# A nanobody against ribosomal protein uL24, one question at a time

Our starting design is a nanobody modelled against bacterial uL24, a protein of the large ribosomal subunit, where it lies mainly across the target's strands.

Target sequence: MKLRKGDKVQIMKGKDRVRKTKKGEKMTKGNQGKVVSVSPEKSRLIVEGLNMRFKHIRPKREGEKGQRVELPTSISVANVMLVCPKCNKTARVGYRLLDSDIKGKKKVRICKKCGEAID

Starting nanobody: EVQLVESGGGVVQPGRSLRLSCAASGFSISNDLMHWVRQAPGKGLEWIGNINSDGTTLYNPSLKSLVTISRDDSTNTLYLQMNSLRAEDTAIYYCARFEFPDSPDEEDKVYWGKGTLVTVSS

This is the structural model for those sequences.
Amino acid sequence: MKLRKGDKVQIMKGKDRVRKTKKGEKMTKGNQGKVVSVSPEKSRLIVEGLNMRFKHIRPKREGEKGQRVELPTSISVANVMLVCPKCNKTARVGYRLLDSDIKGKKKVRICKKCGEAID
Amino acid sequence: EVQLVESGGGVVQPGRSLRLSCAASGFSISNDLMHWVRQAPGKGLEWIGNINSDGTTLYNPSLKSLVTISRDDSTNTLYLQMNSLRAEDTAIYYCARFEFPDSPDEEDKVYWGKGTLVTVSS
């Protein structure tokens, strides 16, 4: 998983809608926020400032009403892009191997738009 | 196969502390985002906080100073520590695993226990 806690990211998929309008135009959400936690095994993360949503919870028992709760939601890493701290653009993350004669090679993350290290 | 069993509830006096437990089976709590929620009599669900697989905890701002969430991966058990309990903390407390898929074609998956009742008697 290329994204880490502390990264600034942009949400590339608003839940509800890249929809066709009557004019056929797409609507793109431009919301940005800082990653506050990650779940690498699930490829999900929580983004500050975008993490509290009202969710309708289906009833646990038959015959009970569904309930609504406000809670932070995680989002798939596939639905966000890094906002590079150097060039301030959304970018994909690459790696550069550091030259090292020791065991265990080191990698630094790089912004694929500007080429700068972001670690 | 997923089961969550809350325990540790009971009647407590105001100002006291209480620790709730949630025994999980069918999955490893270290791999999921785990929540505590509660429901007071006649009220809706209120989110208390969560702990993510990376160990990061988040809390409802109105409860942040009163609660602490932790887990023990070796026993697959989630904990809620509550301090300085008040009458308004009387509720059924649930641990939960909520999955909200990004795709509108996939249904939410909600796993939660039967709850444990905490009564704060003044």

Numbering is sequential along each chain, not by an antibody scheme. The binder's CDR1 sits by target K42 and I46, CDR2 follows target V36 to S39, and CDR3 and several framework residues cover the region around target I57 and L71.

Every structure and effect here is computed rather than measured, with outcomes resting on how a prediction model rates the interface. Each trial alters the best design so far, the parent, and its substitutions are carried forward only if they improve on it.

## Trial 1

Q: Binder L33 rests against target I46, while binder E107 grazes target R58. Will L33Y with E107M let the binder engage the target more strongly?

A: No, predicted binding is far weaker, and the binder cannot be reliably placed. Tyrosine may be too bulky beside target I46, but either substitution could be responsible.

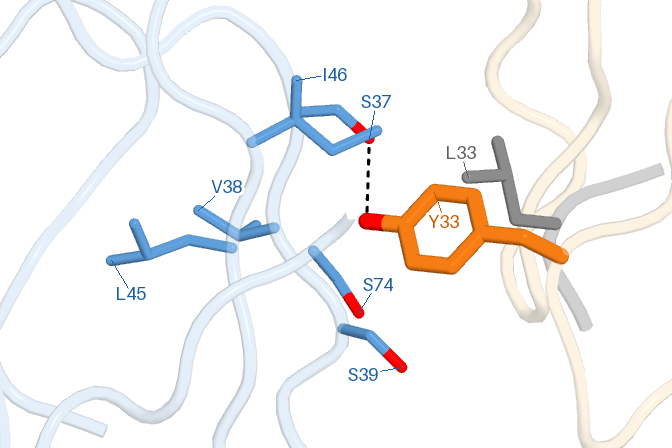
L33Y near target S37, S39 and I46, with the old side chain gray, the new one orange and target residues blue. These views use one predicted model apiece and draw its polar contacts as dashes; the text counts only contacts that most of the models share.

## Trial 2

Q: In CDR2, D54 lies against target S37 and V38 and hydrogen-bonds to the V38 backbone. Does D54S strengthen the binder's hold?

A: No, modelled binding gets weaker. The pose shifts, S54 hydrogen-bonds to target E41, and binder D32, N52 and T56 lose their links to target K42, S37 and K5, respectively. The shorter, uncharged serine apparently cannot anchor the loop in the same place.

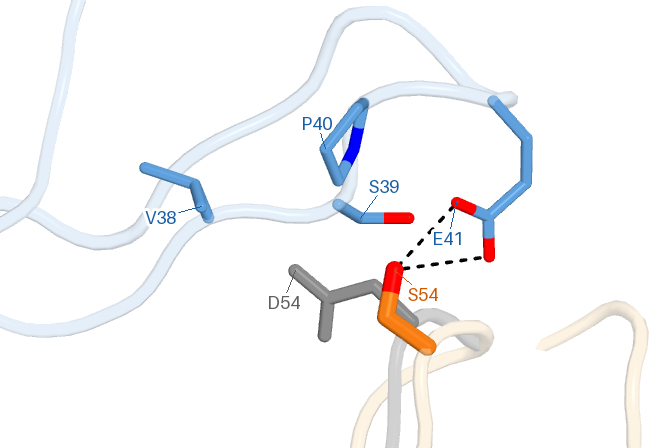
D54S near target V38 and E41, with the old binder laid onto the new pose.

## Trial 3

Q: Binder N50 only brushes target I46 and P72, and binder R97 sits near the similarly positive target K42. Does a variant with N50L and R97Q hold on as well as the parent?

A: Yes, and it is predicted to hold even better, so it becomes the parent. L50 settles against target I46 and P72, while Q97 makes no lasting contact. Filling a hydrophobic gap and relieving charge repulsion are both plausible reasons, and this trial cannot separate them.

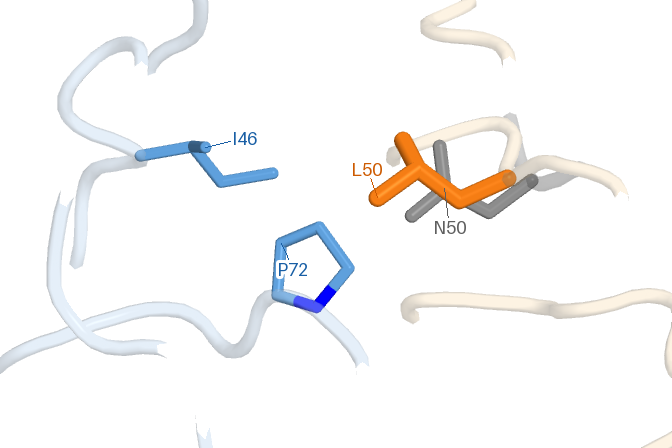
N50L beside target I46 and P72.

## Trial 4

Q: In this parent, binder D54 forms a salt bridge with target K5 and hydrogen-bonds to target S37 and the V38 backbone. Will D54V make the binder engage more strongly?

A: No, far less strongly in the prediction, which finds no dependable pose. Valine's side chain has no charge and cannot accept hydrogen bonds, so it probably leaves those polar partners unsatisfied.

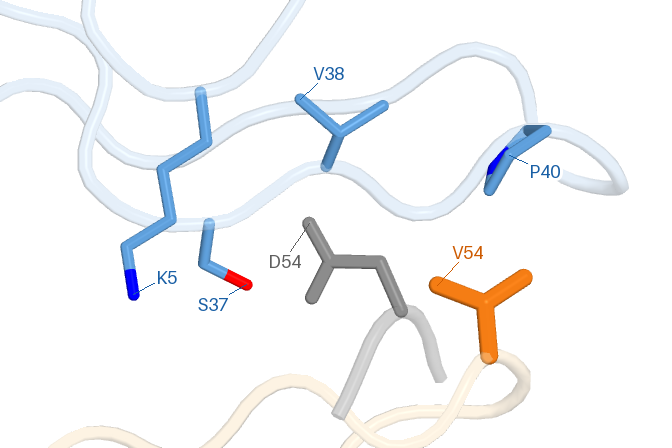
D54V beside target K5, S37 and V38.

## Trial 5

Q: In CDR1, D32 makes a salt bridge with target K42. Does D32S strengthen binding?

A: No, computed binding stays roughly where it was, and the parent stands. S32 hardly reaches target K42, but binder E99 now pairs with that lysine, which may make up for the loss.

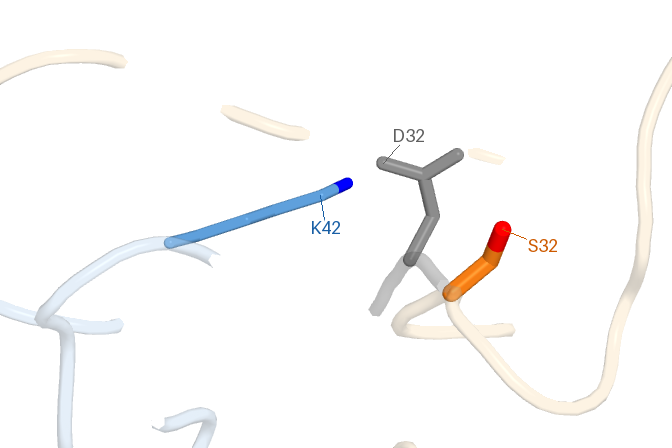
D32S beside target K42.

## Trial 6

Q: In CDR2, N52 hydrogen-bonds to target S37 and S39 and touches target I46. Does the N52D variant hold on as well as before?

A: No, it is expected to hold less well. D52 keeps the bond to target S37 and gains a salt bridge with target K5, but the pose shifts and binder L50 leaves target I46. Asparagine's amide can donate hydrogen bonds, which may matter more here than an added charge.

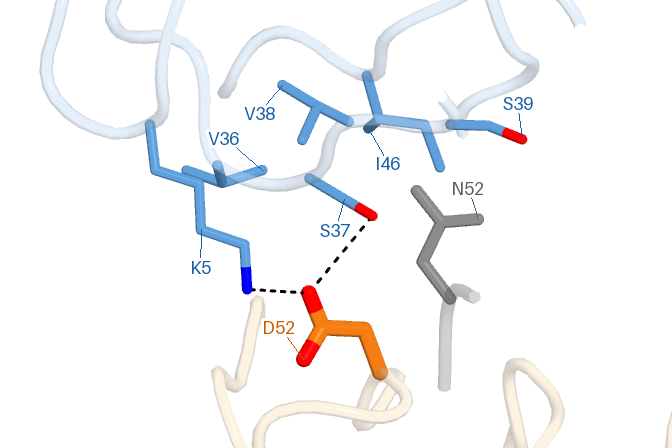
N52D among target K5, S37, S39 and I46.

## Trial 7

Q: Binder N31 skims target E41 and K42, while F98 in CDR3 presses on target K55, L71 and T73. Will N31D with F98I give stronger engagement?

A: No, predicted strength is about the same, so neither is kept. D31 brings a negative charge near target E41, and I98 retains only target L71. These contacts look poorer and do not readily explain the tolerance, though a hydrophobic contact with L71 may suffice.

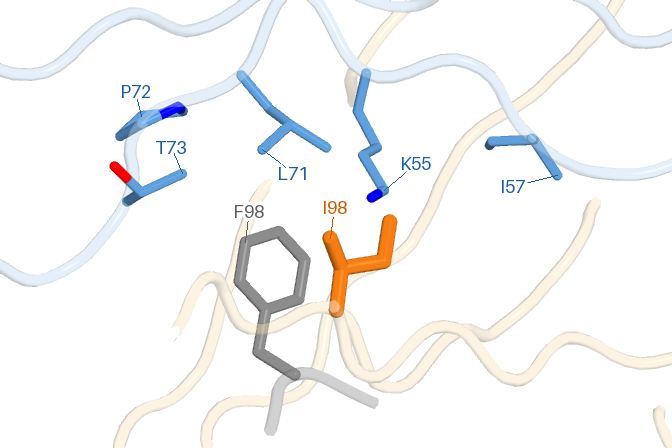
F98I near target K55, L71 and T73.

## Trial 8

Q: Binder L58 leans on target V36, and binder D108 forms a salt bridge with target K55. Do L58Y and D108E strengthen the hold?

A: No, modelled binding hardly moves, and the parent stays. Y58 reaches target E48 and P72 and hydrogen-bonds to the G49 backbone, while E108 trades its salt bridge for hydrogen bonds to target S74. Binder D32 also loses its bridge to target K42, so gains and losses may cancel.

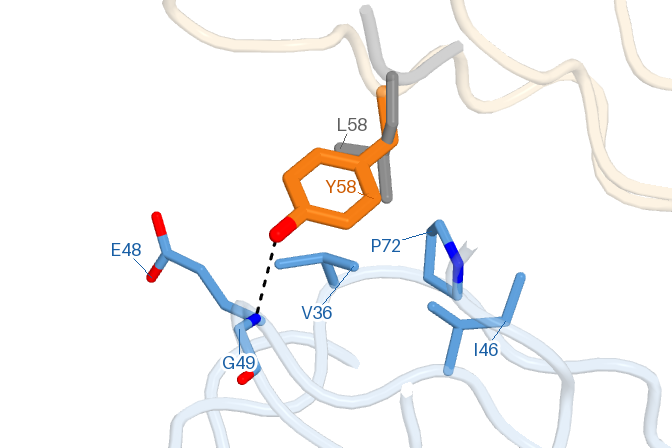
L58Y among target V36, E48, G49 and P72.

## Trial 9

Q: Binder D54 has polar links to target K5, S37 and the V38 backbone. Does the D54F variant still hold on as well?

A: No, its computed hold is far poorer, with no trustworthy placement. An aromatic ring offers more surface, but presumably cannot replace a compact carboxylate at this polar site.

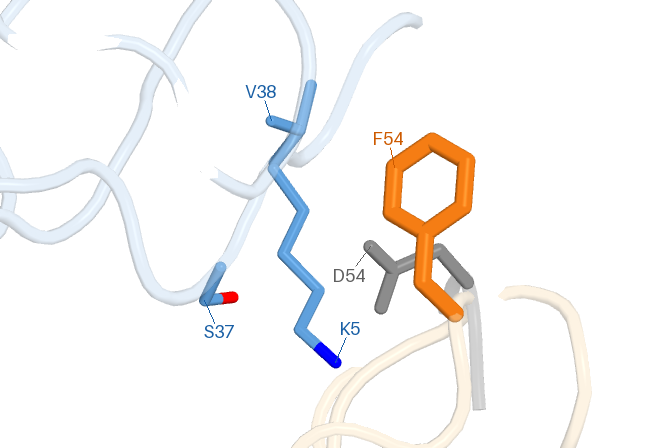
D54F beside target K5, S37 and V38.

## Trial 10

Q: Binder D54 meets target K5, S37 and V38, while D102 in CDR3 touches target I75 and hydrogen-bonds to the S76 backbone. Will D54P with D102S let the binder engage more strongly?

A: No, predicted engagement falls sharply, and no convincing pose emerges. Earlier losses at position 54 make proline the natural suspect, although this pair does not isolate it.

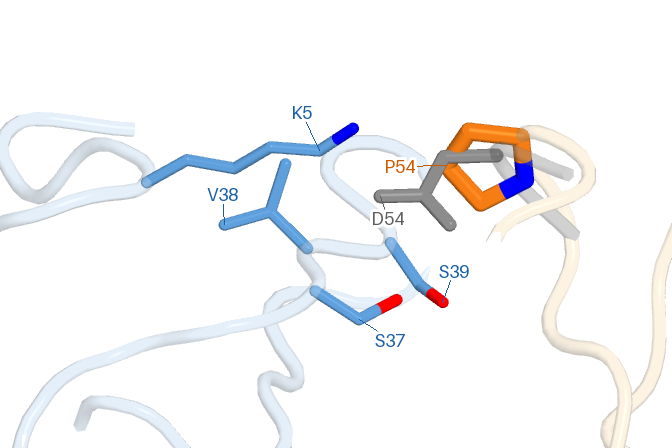
D54P near target K5, S37 and V38, with the variant laid onto the parent's pose.

## Trial 11

Q: In CDR2, L50 nestles against target I46 and P72. Does L50Q strengthen binding?

A: No, binding is predicted to get much weaker. Q50 only grazes target I46, L71 and P72, and binder N52 loses its hydrogen bond to target S39. Glutamine is similar in size to leucine but polar, so this patch seems to need hydrophobic contact. That supports a role for leucine in trial 3, without settling what R97Q contributes.

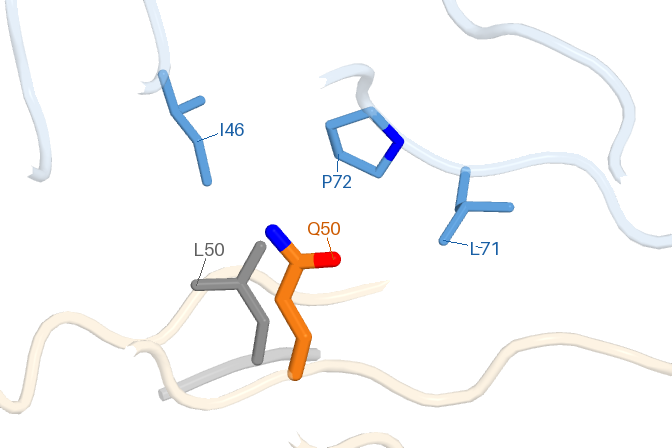
L50Q near target I46, L71 and P72.

## Trial 12

Q: Binder D32 pairs with the positive charge of target K42. Does the D32E variant hold on as well as the parent?

A: Yes, and better still in the model, making it the new parent. E32 keeps the salt bridge, and binder E99 joins it at target K42. Binder T56 gains a hydrogen bond to the target V36 backbone, and binder V110 meets target I57. Glutamate's extra methylene may preserve the charge pair while letting other contacts settle.

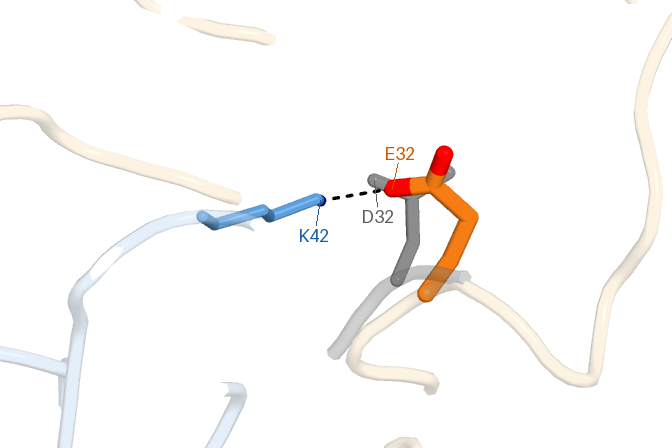
D32E beside target K42.

## Trial 13

Q: Binder H35 lightly contacts target L71 and P72, and binder N52 hydrogen-bonds to target S37 and S39. Will H35V with N52L give stronger engagement?

A: No, expected binding is far weaker, and the binder's position becomes uncertain. Leucine's side chain cannot hydrogen-bond to the serines, which is a likely cause, but H35V may also contribute.

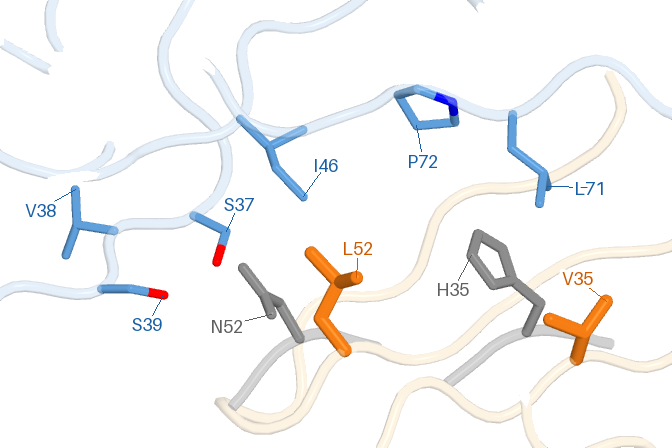
N52L and H35V near target S37, S39, L71 and P72.

## Trial 14

Q: Binder F98 now rests on target I57 and L71. Does F98T strengthen the hold?

A: No, computed binding weakens. T98 finds no stable contact, the pose shifts, and binder E32 and E99 lose their bridges to target K42. Since isoleucine is tolerated alongside N31D in trial 7, the position probably needs hydrophobic bulk more than an aromatic ring.

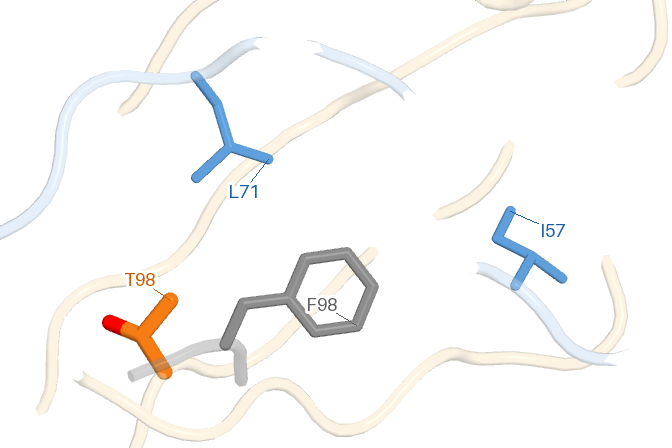
F98T beside target I57 and L71.

## Trial 15

Q: Binder L58 sits against target V36, and P101 in CDR3 just reaches target R44. Does a variant with L58E and P101G hold on as well as before?

A: No, it is predicted to hold less well. E58 scarcely meets target V36, and G101 only brushes target R53. A charge may suit the valine poorly, or glycine may loosen CDR3, where D102 loses its hydrogen bond to target N79.

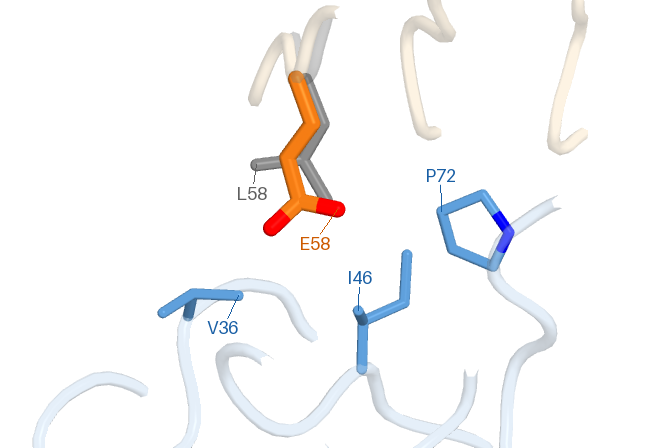
L58E near target V36, I46 and P72.

## Trial 16

Q: Binder E32 bridges to target K42, and binder S53 hydrogen-bonds to target S39. Will E32G with S53M let the binder engage more strongly?

A: No, modelled engagement is much weaker. G32 makes little contact with target K42, while M53 lies across target S39, E41 and K42. The added packing apparently cannot repay the lost salt bridge and hydrogen bond, though each substitution's share is unknown.

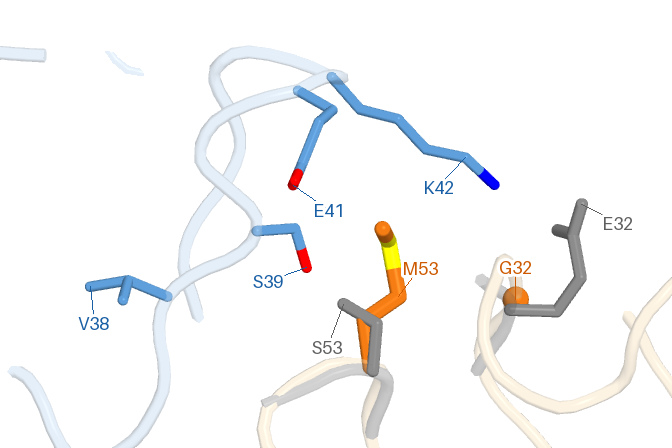
S53M and E32G near target S39, E41 and K42.

## Trial 17

Q: Binder E32 shares target K42 with binder E99, each forming a salt bridge. Does E32Y strengthen binding?

A: No, predicted binding drops steeply. Y32 merely skims the lysine, and the E99 bridge goes too. Compare trial 5, where serine is tolerated and E99 steps in: what may matter is that target K42 keeps an acidic partner, although tyrosine's bulk could also be at fault.

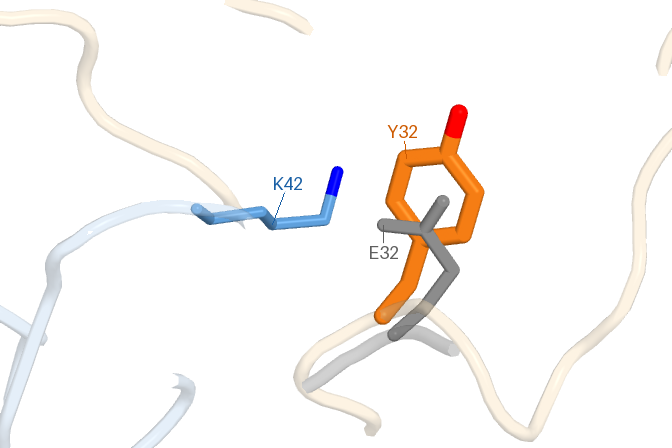
E32Y beside target K42.

## Trial 18

Q: Binder D54 hydrogen-bonds to target S37 and the V38 backbone. Does a variant with D54P alone hold on as well as the parent?

A: No, its predicted hold is far weaker, with no reliable pose. Proline is therefore damaging even without D102S, probably because it removes the hydrogen-bonding side chain and constrains the loop.

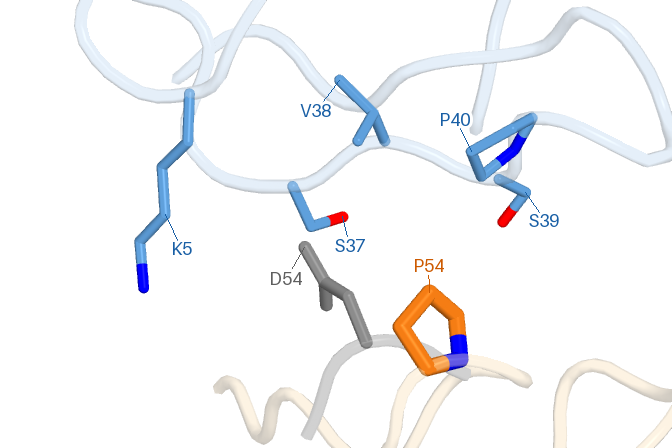
D54P near target K5, S37, V38 and S39.

## The resulting design

The best design is that of trial 12, carrying D32E, N50L and R97Q. It is predicted to bind better than the start, with moderate confidence in the modelled interface.

Final nanobody: EVQLVESGGGVVQPGRSLRLSCAASGFSISNELMHWVRQAPGKGLEWIGLINSDGTTLYNPSLKSLVTISRDDSTNTLYLQMNSLRAEDTAIYYCAQFEFPDSPDEEDKVYWGKGTLVTVSS

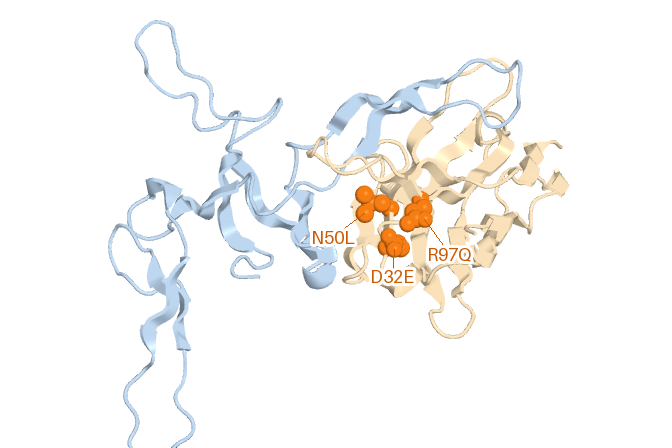
The final complex, with the target pale blue, the binder pale orange and the side chains from D32E, N50L and R97Q as orange spheres.

## What this target wants

Along target S37 to S39, the predictions favor compact hydrogen-bonding side chains in CDR2: N52, S53 and especially D54, where serine does worse and valine, phenylalanine and proline far worse. Near target K42 they favor acidic partners, with glutamate the best residue tried at binder position 32 and E99 alongside it.

The target's nonpolar surface calls for hydrophobic partners: leucine at binder position 50 against target I46 and P72, and a sizeable side chain at binder position 98 against target L71. Binder W47, F100 and W112 also cover this region, though they remain untested.

The predictions argue against nonpolar residues at binder position 54, aspartate at 52, tyrosine at 32, and polar replacements at 50 or 98.